Side-chain edits in an antibody Fv modelled against a TetR-like C-terminal domain

The starting design was an antibody Fv whose heavy and light chain loops lay across a largely helical surface of a TetR-like C-terminal domain-containing protein from Catenibacterium. Every structure and binding outcome described here was computed, and none was measured.

Target sequence: MRLLYKIKKDQVYIMNVFHSLNQEEFQDYLSPMIHGLLKMKIEEETQEISIKESDKEFIARFYSYCIVGLLIDWIKDDMKESPELLSDKMSEIMDGCIHRALKRFEIHQN

Starting design: VH: QVQLVQSGGGVVQPGRSLKLSCLASGYSISNSVMNWVKQRPGRGLEWIGRIMVFYNKPHYNQDFKDRFTISRDKSKNTLYLQMNSLRPEDTAVYYCARVEGFTFYDWGQGTLVTVSS VL: DIQMTQSPSTLSASVGDRVTITCKASENILIALSWYQQKPGKAPKLLIYGASSLHTGVPSRFSGSGSGTDFTLTISSLQPDDFATYYCGQNFRRPATFGQGTKVEVK

Backbone model:
Amino acid sequence: MRLLYKIKKDQVYIMNVFHSLNQEEFQDYLSPMIHGLLKMKIEEETQEISIKESDKEFIARFYSYCIVGLLIDWIKDDMKESPELLSDKMSEIMDGCIHRALKRFEIHQN
Amino acid sequence: QVQLVQSGGGVVQPGRSLKLSCLASGYSISNSVMNWVKQRPGRGLEWIGRIMVFYNKPHYNQDFKDRFTISRDKSKNTLYLQMNSLRPEDTAVYYCARVEGFTFYDWGQGTLVTVSS
Amino acid sequence: DIQMTQSPSTLSASVGDRVTITCKASENILIALSWYQQKPGKAPKLLIYGASSLHTGVPSRFSGSGSGTDFTLTISSLQPDDFATYYCGQNFRRPATFGQGTKVEVK
């Protein structure tokens, strides 16, 4: 995930923001970025899938809560786990999950 | 090209209500943090509030939270400002704006609201 | 709330002048400071974000500096198109707040 490398690249600034804002404010700072990345991935995977926009939004929101929570925990732990290892774990858990969710909501026309 | 096109202004009497619209084109607002900003004639800029569109989560400046409501319709790609119990001091130009990070990047053209007898 | 104080309120200048506008935040906002330009009857237009980063399409004669609480917008050589009102703004903490504005007008 390229977001983790972007966060690590600017670690000093991100940690300063994290310590200056309360947790809700920091979450509100992160969430649009994560949601945007998820929506980009969903749009890539739905080029050939007919699916309601509201269902795409729900799927994006569903996964964004998980990712935001994990990133906040990682930042609270002073980013001790490497971005590579954290990204690998998240990728292993999510492998195929977004695509499978999209297929379950697909609109079929005969 | 991102554009924010506003509508819904006009002259109203005190105590009445008005709903402003802000239509986005060139992108979907569903990923966006959309805001409303007030500017009284000859005065500076005053933040009214925002909505985190994908959460449907609004936040308001305390000065406005009792009378103003921010909403959106994702299917119409449109942001709204509902203004109730209008007062003469609400006479202003109202801007919608898109925030990314900590910055107001795109602004609508503004909508004049005049509250007078 | 974070108070944003600009100075001067009005600045008279001629084409070619170097113009400096200052903005002071009542609290540390790191580099989360933006500068906006507004002409009469028009919406504000982003110039500078992140205290010093030039927005796309903004001429290089505009520059920004500062961090923490003290920030500066500089126009290195004023052009006729630059006569306008300038605002600093922060959206680091809610509510977002703006300076009172600095009107740059013909001398």
């Amino acid at each position: 995930m390229r977001l983790l490398y972007k966060i690590k690249k600017d670690q000093v600034y991100i940690m300063n923001v994290f310590h200056s804002l309360n947790q809700e404010e920091f979450q509100d700072y992160l969430s649009p970025m994560i949601h945007g990345l998820l929506k980009m991935k969903i749009e890539e995977e739905t080029q050939e899938i007919s699916i309601k926009e509201s269902d795409k939004e729900f799927i994006a929101r569903f996964y964004s809560y998980c990712i935001v929570g994990l990133l906040i925990d990682w930042i609270k732990d002073d980013m001790k786990e490497s971005p590579e290892l954290l990204s690998d774990k998240m990728s292993e858990i999510m492998d195929g999950c977004i695509h499978r969710a999209l297929k379950r909501f697909e609109i079929h026309q005969n | 090209q991102v554009q924010l096109v506003q509508s819904g202004g006009g002259v109203v009497q005190p105590g009445r209500s008005l709903k402003l619209s802000c239509l986005a084109s060139g992108y979907s607002i569903s990923n966006s943090v959309m805001n409303w900003v007030k500017q009284r004639p000859g005065r500076g800029l005053e933040w009214i509030g925002r909505i985190m569109v994908f959460y449907n989560k609004p936040h308001y400046n305390q000065d406005f939270k009792d009378r103003f409501t921010i909403s959106r319709d994702k299917s119409k790609n449109t942001l709204y400002l509902q203004m109730n119990s209008l007062r003469p001091e609400d006479t202003a130009v109202y801007y919608c704006a898109r925030v990314e990070g900590f910055t107001f990047y795109d602004w609508g053209q503004g909508t004049l609201v005049t509250v007078s007898s | 709330d974070i108070q944003m104080t600009q100075s001067p309120s009005t600045l008279s200048a001629s084409v070619g002048d170097r113009v400096t506008i200052t903005c002071k935040a009542s609290e540390n906002i790191l580099i989360a400071l933006s500068w906006y330009q507004q002409k009469p009857g028009k919406a504000p237009k982003l110039l500078i974000y992140g205290a010093s980063s030039l927005h796309t399409g903004v001429p290089s004669r505009f520059s920004g500096s500062g961090s923490g609480t003290d920030f500066t917008l500089t126009i290195s050589s004023l052009q006729p198109d630059d006569f306008a009102t300038y605002y600093c703004g922060q959206n680091f903490r809610r509510p977002a707040t703006f300076g009172q504005g600095t009107k740059v007008e013909v001398k």

Residues are numbered sequentially along each chain, with H: and L: marking the binder's heavy and light chains; residues without these prefixes belong to the target. L:L30, L:I31 and L:F92 covered a patch formed by Y13, N16, V17, S20 and L21. H:R50, H:K57, L:R93 and L:R94 formed salt bridges within the acidic group of E24, E25 and D28. Other heavy chain residues met Y29, S31, P32 and H35 and reached out to K39, E57 and Y65. Each mutant was made from, and compared with, the best design so far, called the template.

The first mutant combined H:Y55→Q and L:I31→R. The tyrosine had hydrogen-bonded to S31 and rested against Y65, while the isoleucine lay against Y13. With these edits, the predicted verdict for binding was improvement, and the mutant became the template. H:Q55 only grazed D28 and S31, L:R31 kept the contact with Y13, and H:F102 gained one with L21. The tyrosine's contacts were evidently dispensable in this pairing, although neither edit could be credited separately.

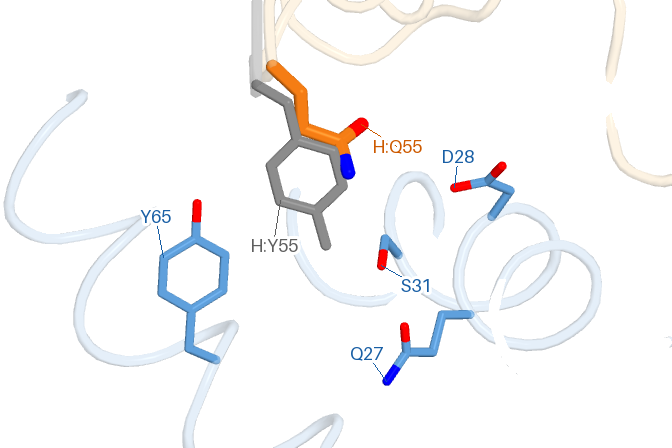
H:Y55→Q near target Q27, D28, S31 and Y65, with the old side chain gray, the new one orange and target residues blue, as in all close-ups. These views use one predicted model apiece and draw its polar contacts as dashes; some don't hold up in repeat predictions, and the text doesn't count them.

L:F92→V replaced a ring that lay over V17, S20 and L21. Here the computed call was that binding fell sharply. The mutant could not be placed reliably on the target. Valine is hydrophobic but short, and probably could not span this mostly nonpolar patch.

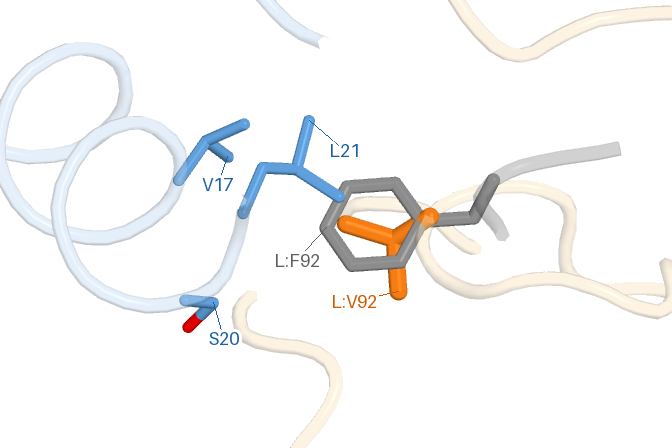
L:F92→V beside target V17, S20 and L21.

H:M52→Y and H:Q55→S altered a methionine resting on D28 and P32 and the glutamine at the edge of D28 and S31. This variant was predicted to be a far worse binder than the template, and no dependable binding arrangement emerged. A rigid ring may have crowded the methionine's space, but the serine could also have contributed.

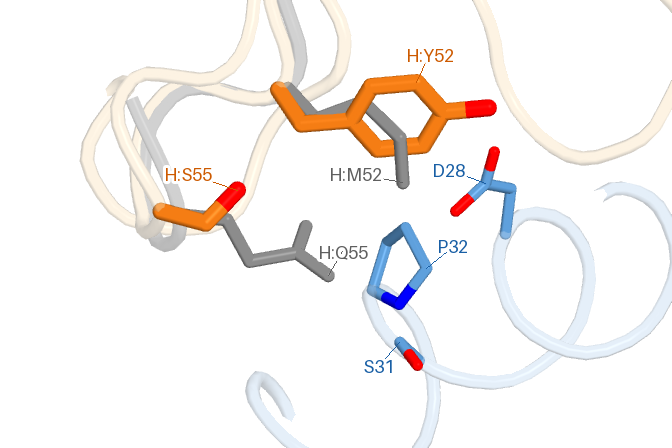
H:M52→Y and H:Q55→S near target D28, S31 and P32, with the mutant laid onto the template's pose.

H:N31→S shortened an asparagine that, in the template, hydrogen-bonded to H35 and touched G36 and K39. The modelled verdict was improved binding, and the edit was carried forward. Serine kept the bond to H35, sat against that residue and bonded to the backbone of G36, giving up K39. Its short reach plausibly suited a spot where glycine leaves the helix backbone exposed.

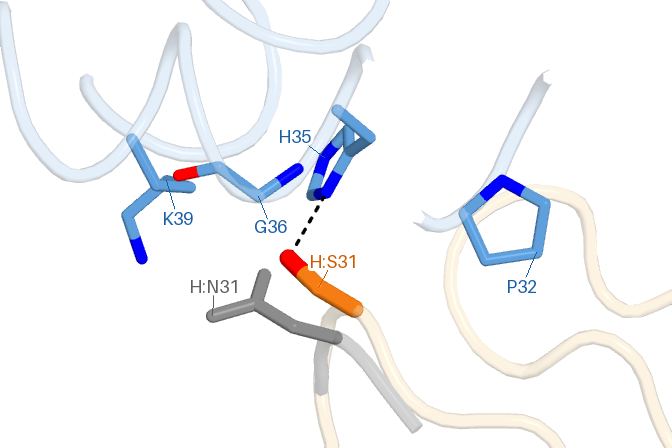
H:N31→S among target P32, H35, G36 and K39.

The next mutant paired H:F102→K with L:L30→I. The phenylalanine had contacted V17, L21 and Y29, and the leucine Y13, N16 and V17. Predicted binding was down by a wide margin. L:I30 retained the leucine's partners, whereas H:K102 touched only Y29. This pointed toward the lysine, whose charged tip is a poor substitute for a ring among hydrophobic side chains.

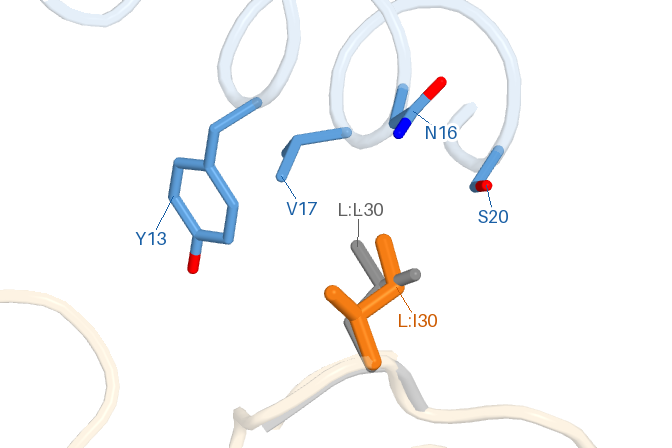
L:L30→I beside target Y13, N16, V17 and S20.

H:F54→D and H:G101→W changed a ring set against S31, H35 and R61 and a glycine that skimmed Y29. The mutant was expected to bind much more weakly than the template, and its position on the target was uncertain. Aspartate removed a broad packing surface, while tryptophan added bulk where there had been no side chain; either might have been disruptive.

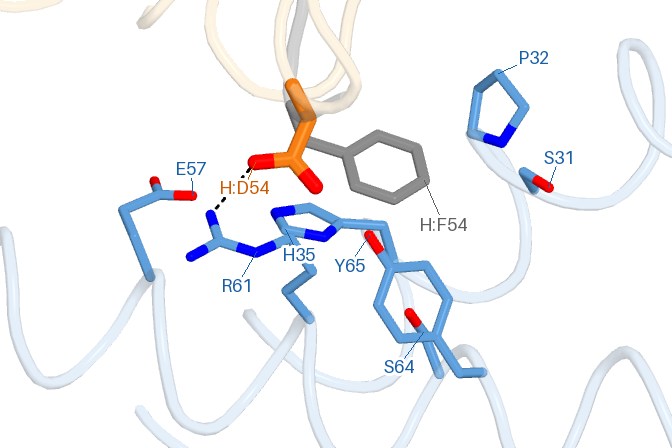
H:F54→D with target S31, P32, H35, E57, R61, S64 and Y65.

L:L30→I was then made alone, at the leucine contacting Y13, N16 and V17. The predicted verdict was essentially no change, and the template was retained. Isoleucine met the same residues, as might be expected from its similar size and chemistry. This strengthened the inference that H:F102→K had caused the loss when the two were combined.

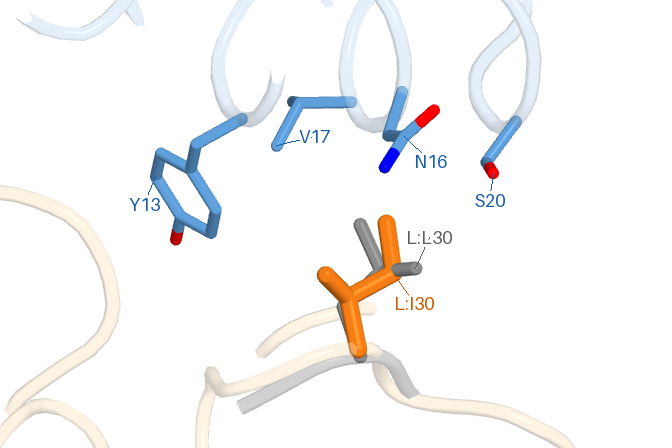
L:L30→I on its own, facing target Y13, N16, V17 and S20.

H:M52→R and L:F92→L replaced the methionine on D28 and P32 and the ring over V17, S20 and L21. The call from the models was a steep drop in binding, with no trustworthy pose. Arginine might in principle have paired with D28, but that residue already had basic partners. Leucine also lacked the flat face of phenylalanine, so both edits remained suspect.

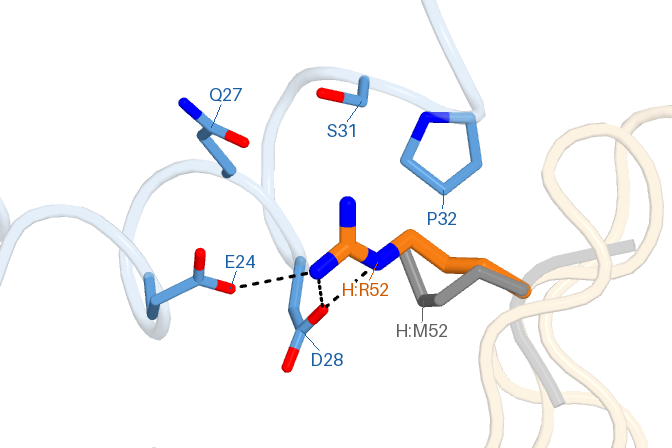
H:M52→R near target E24, Q27, D28, S31 and P32.

H:S30→N and H:M52→K changed a serine hydrogen-bonded to E57 and, again, the methionine against D28 and P32. This variant was a much poorer predicted binder than the template and found no well-defined placement. Lysine may have been unwelcome against the nonpolar ring of P32, though the asparagine's share was unknown.

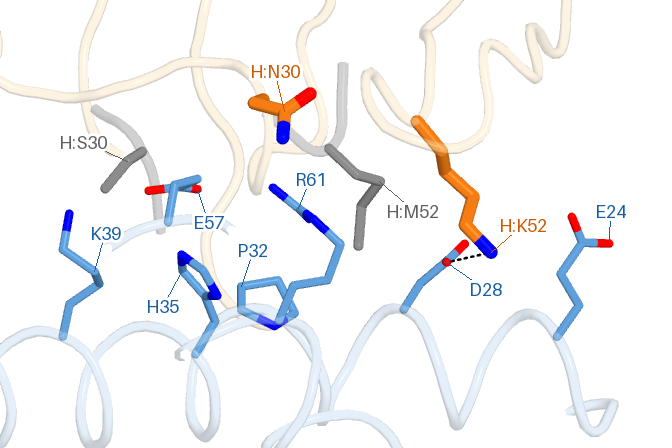
H:M52→K and H:S30→N with target E24, D28, P32, H35, K39, E57 and R61.

L:R31→H and L:F92→I altered an arginine that by now only brushed Y13 and the phenylalanine covering V17, S20 and L21. The computed verdict was impaired binding. Histidine made no lasting contact, and isoleucine merely grazed L21. The uncovered patch again suggested that an aliphatic side chain could not replace the ring, although the histidine may have added to the loss.

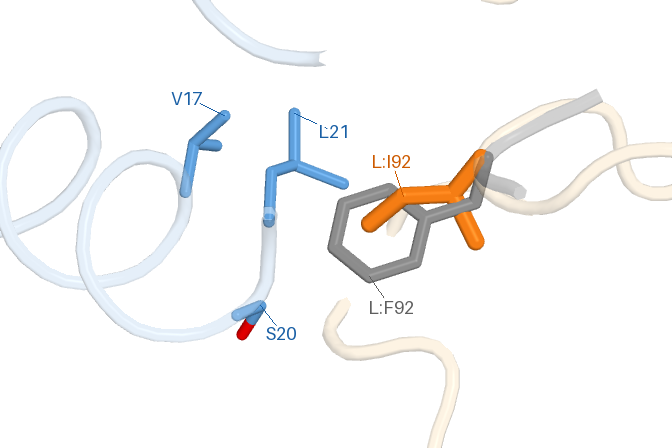
L:F92→I against target V17, S20 and L21.

H:R50→K and L:R93→K exchanged arginines while preserving charge. H:R50 had formed a salt bridge with D28; L:R93 had formed one with E25, touched L21 and hydrogen-bonded to the backbone of S20. Modelled binding was down. H:K50 lost steady contact with the target, and L:K93 kept S20 and L21 but lost E25. Charge alone seemed insufficient, perhaps because arginine reaches farther and offers a carboxylate a broader hydrogen-bonding group.

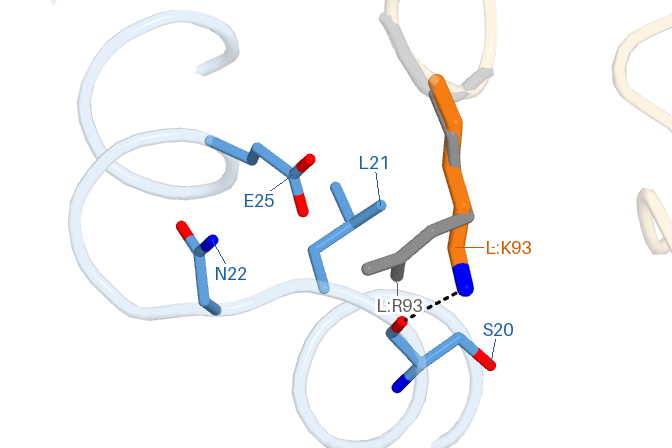
L:R93→K beside target S20, L21, N22 and E25.

H:S30→D placed an acid at the serine that bonded to E57. The mutant was predicted to bind about as well as the template and was not adopted. Aspartate formed a salt bridge with K39 but lay close to the like charge of E57, so attraction and repulsion may have roughly cancelled.

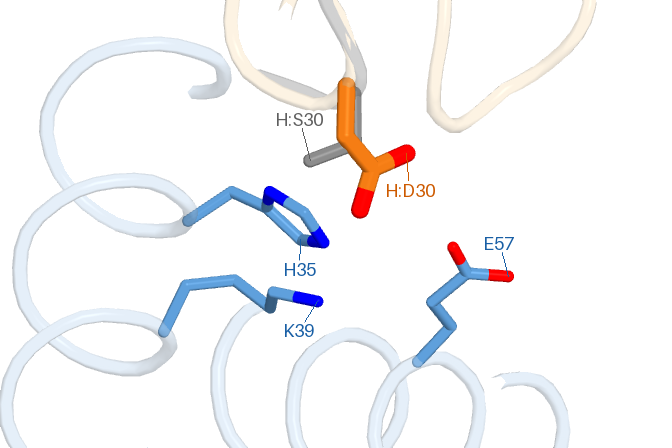
H:S30→D near target H35, K39 and E57.

L:F92→Y and L:R94→G changed the ring on V17, S20 and L21 and an arginine then bridging to E24 and D28. The predicted verdict was severe impairment, and the complex could not be modelled with confidence. Glycine removed the charge pairing and may have loosened the loop, while tyrosine brought a hydroxyl to a largely hydrophobic patch. Their effects could not be separated.

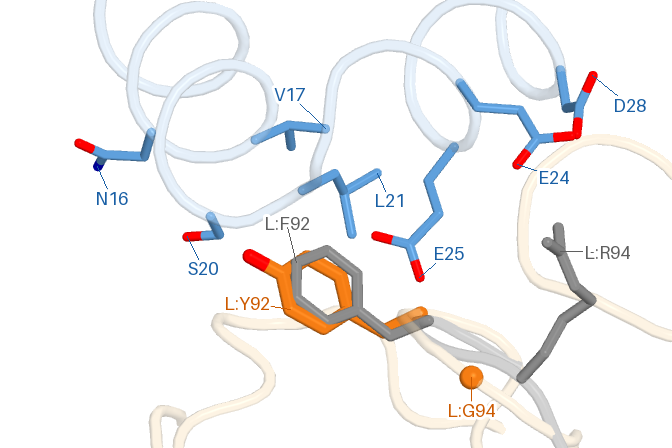
L:F92→Y and L:R94→G with target N16, V17, S20, L21, E24, E25 and D28, the mutant laid onto the template's pose.

H:F54→A trimmed the side chain lying against S31, H35 and R61 to a methyl group. The call was a large fall in predicted binding, with no reliable docking position. As a single edit, it indicated that the ring mattered in its own right, probably by offering a broad face to the histidine and arginine. Losing that ring could also have accounted for the earlier aspartate result.

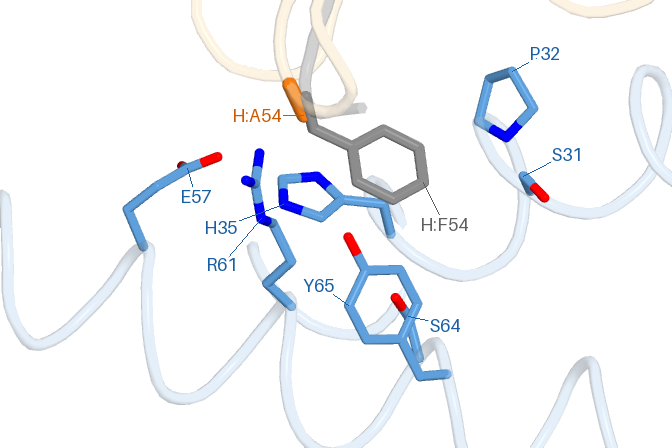
H:F54→A with target S31, P32, H35, E57, R61, S64 and Y65.

H:S30→R and L:L30→F enlarged the serine bonded to E57 and the leucine against Y13, N16 and V17. The variant was computed to be a far weaker binder than the template, and its pose was unresolved. Arginine could have been repelled by K39 despite the nearby E57, or the phenylalanine could have fitted poorly.

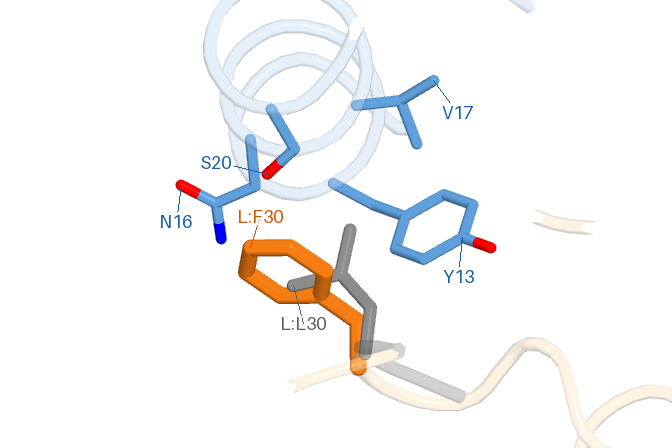
L:L30→F near target Y13, N16, V17 and S20, with the mutant laid onto the template's pose.

L:L30→F was next introduced alone, at the same leucine on Y13, N16 and V17. The modelled verdict was impairment. The ring touched N16 and S20 but left Y13 and V17, and H:F102 lost L21, suggesting that the extra bulk disturbed neighbouring packing. Because the paired mutant had fared worse still, H:S30→R had probably imposed a cost of its own.

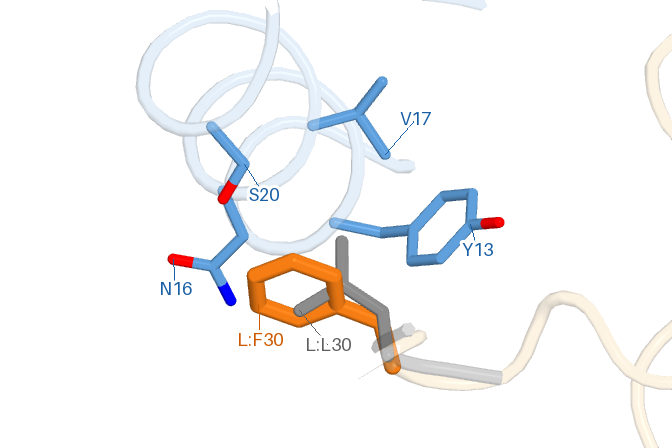
L:L30→F on its own, beside target Y13, N16, V17 and S20.

H:M52→I and L:A32→N changed the methionine on D28 and P32 and an alanine with no persistent target contact. Predicted binding was up, and this mutant became the template. H:I52 stayed against D28 but released P32. L:N32 lay against Y13 and hydrogen-bonded to it, while L:R31 gained a salt bridge with D10. The added light chain contacts offered a plausible explanation, but neither edit was tested alone.

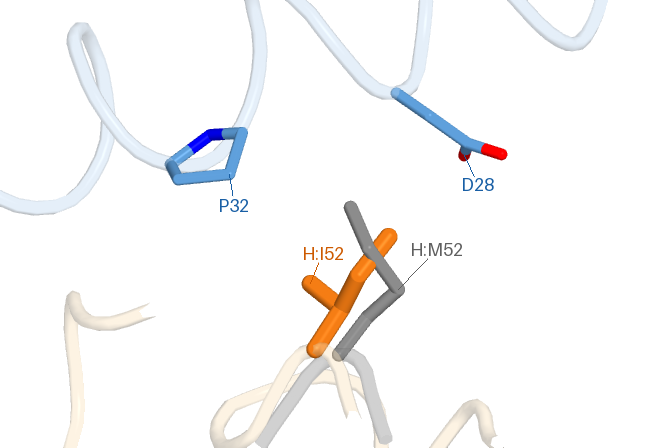
H:M52→I beside target D28 and P32.

H:S31→Y and H:I52→R replaced the serine bonded to H35 and the G36 backbone and the isoleucine against D28. This mutant was expected to bind far less well than the template, and no convincing pose was obtained. Tyrosine was probably too large for the serine's close approach to the helix, and arginine at H:52 had appeared in a large loss before, although never in isolation.

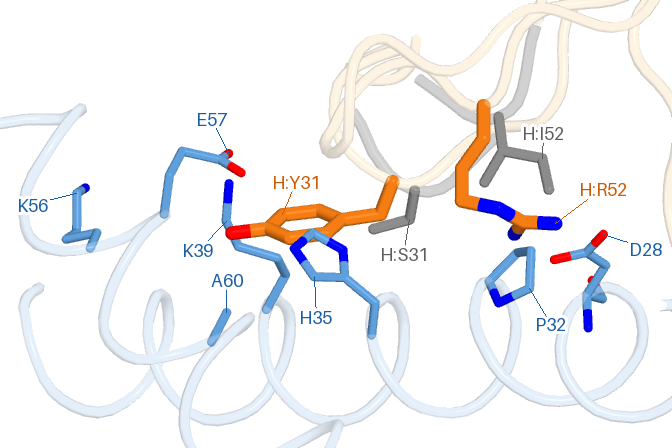
H:S31→Y and H:I52→R with target D28, P32, H35, K39, K56, E57 and A60, the mutant laid onto the template's pose.

The best design overall therefore carried H:N31→S, H:M52→I, H:Y55→Q, L:I31→R and L:A32→N. Its interface was modelled with confidence, and it was predicted to bind far better than the starting design.

Final design: VH: QVQLVQSGGGVVQPGRSLKLSCLASGYSISSSVMNWVKQRPGRGLEWIGRIIVFQNKPHYNQDFKDRFTISRDKSKNTLYLQMNSLRPEDTAVYYCARVEGFTFYDWGQGTLVTVSS VL: DIQMTQSPSTLSASVGDRVTITCKASENILRNLSWYQQKPGKAPKLLIYGASSLHTGVPSRFSGSGSGTDFTLTISSLQPDDFATYYCGQNFRRPATFGQGTKVEVK

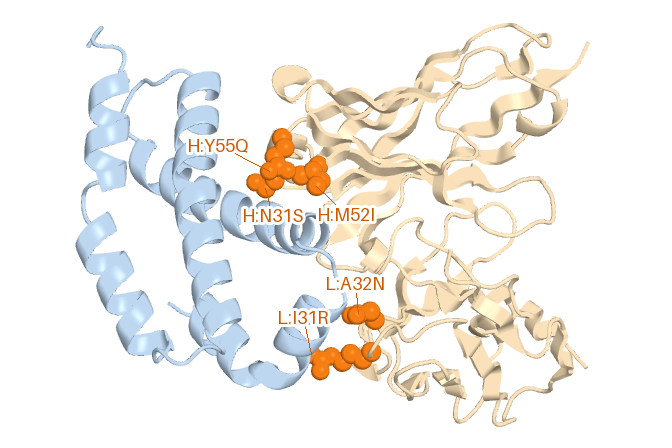
The whole final complex, with the target pale blue, the binder pale orange and side chains that differ from the start as orange spheres.

For this target, the predictions favored phenylalanine at L:92 over V17, S20 and L21, at H:54 against S31, H35 and R61, and, on less direct evidence, at H:102 against V17, L21 and Y29. They favored keeping basic residues facing the acidic stretch around D28, with arginine at H:50, L:93 and L:94, although these were only edited in pairs and H:K57 was never varied. Serine suited H:31 beside H35 and G36, leucine or isoleucine suited L:30, and H:30 accepted serine or aspartate. The best model also placed arginine at L:31 and asparagine at L:32 to engage D10 and Y13, with a medium-sized nonpolar residue at H:52.

The predictions argued most directly against shrinking the rings at L:92 and H:54 or putting one at L:30. Paired edits further cautioned against charge at H:102, basic or aromatic residues at H:52, bulk at H:30, H:31 or H:101, and treating lysine as interchangeable with arginine.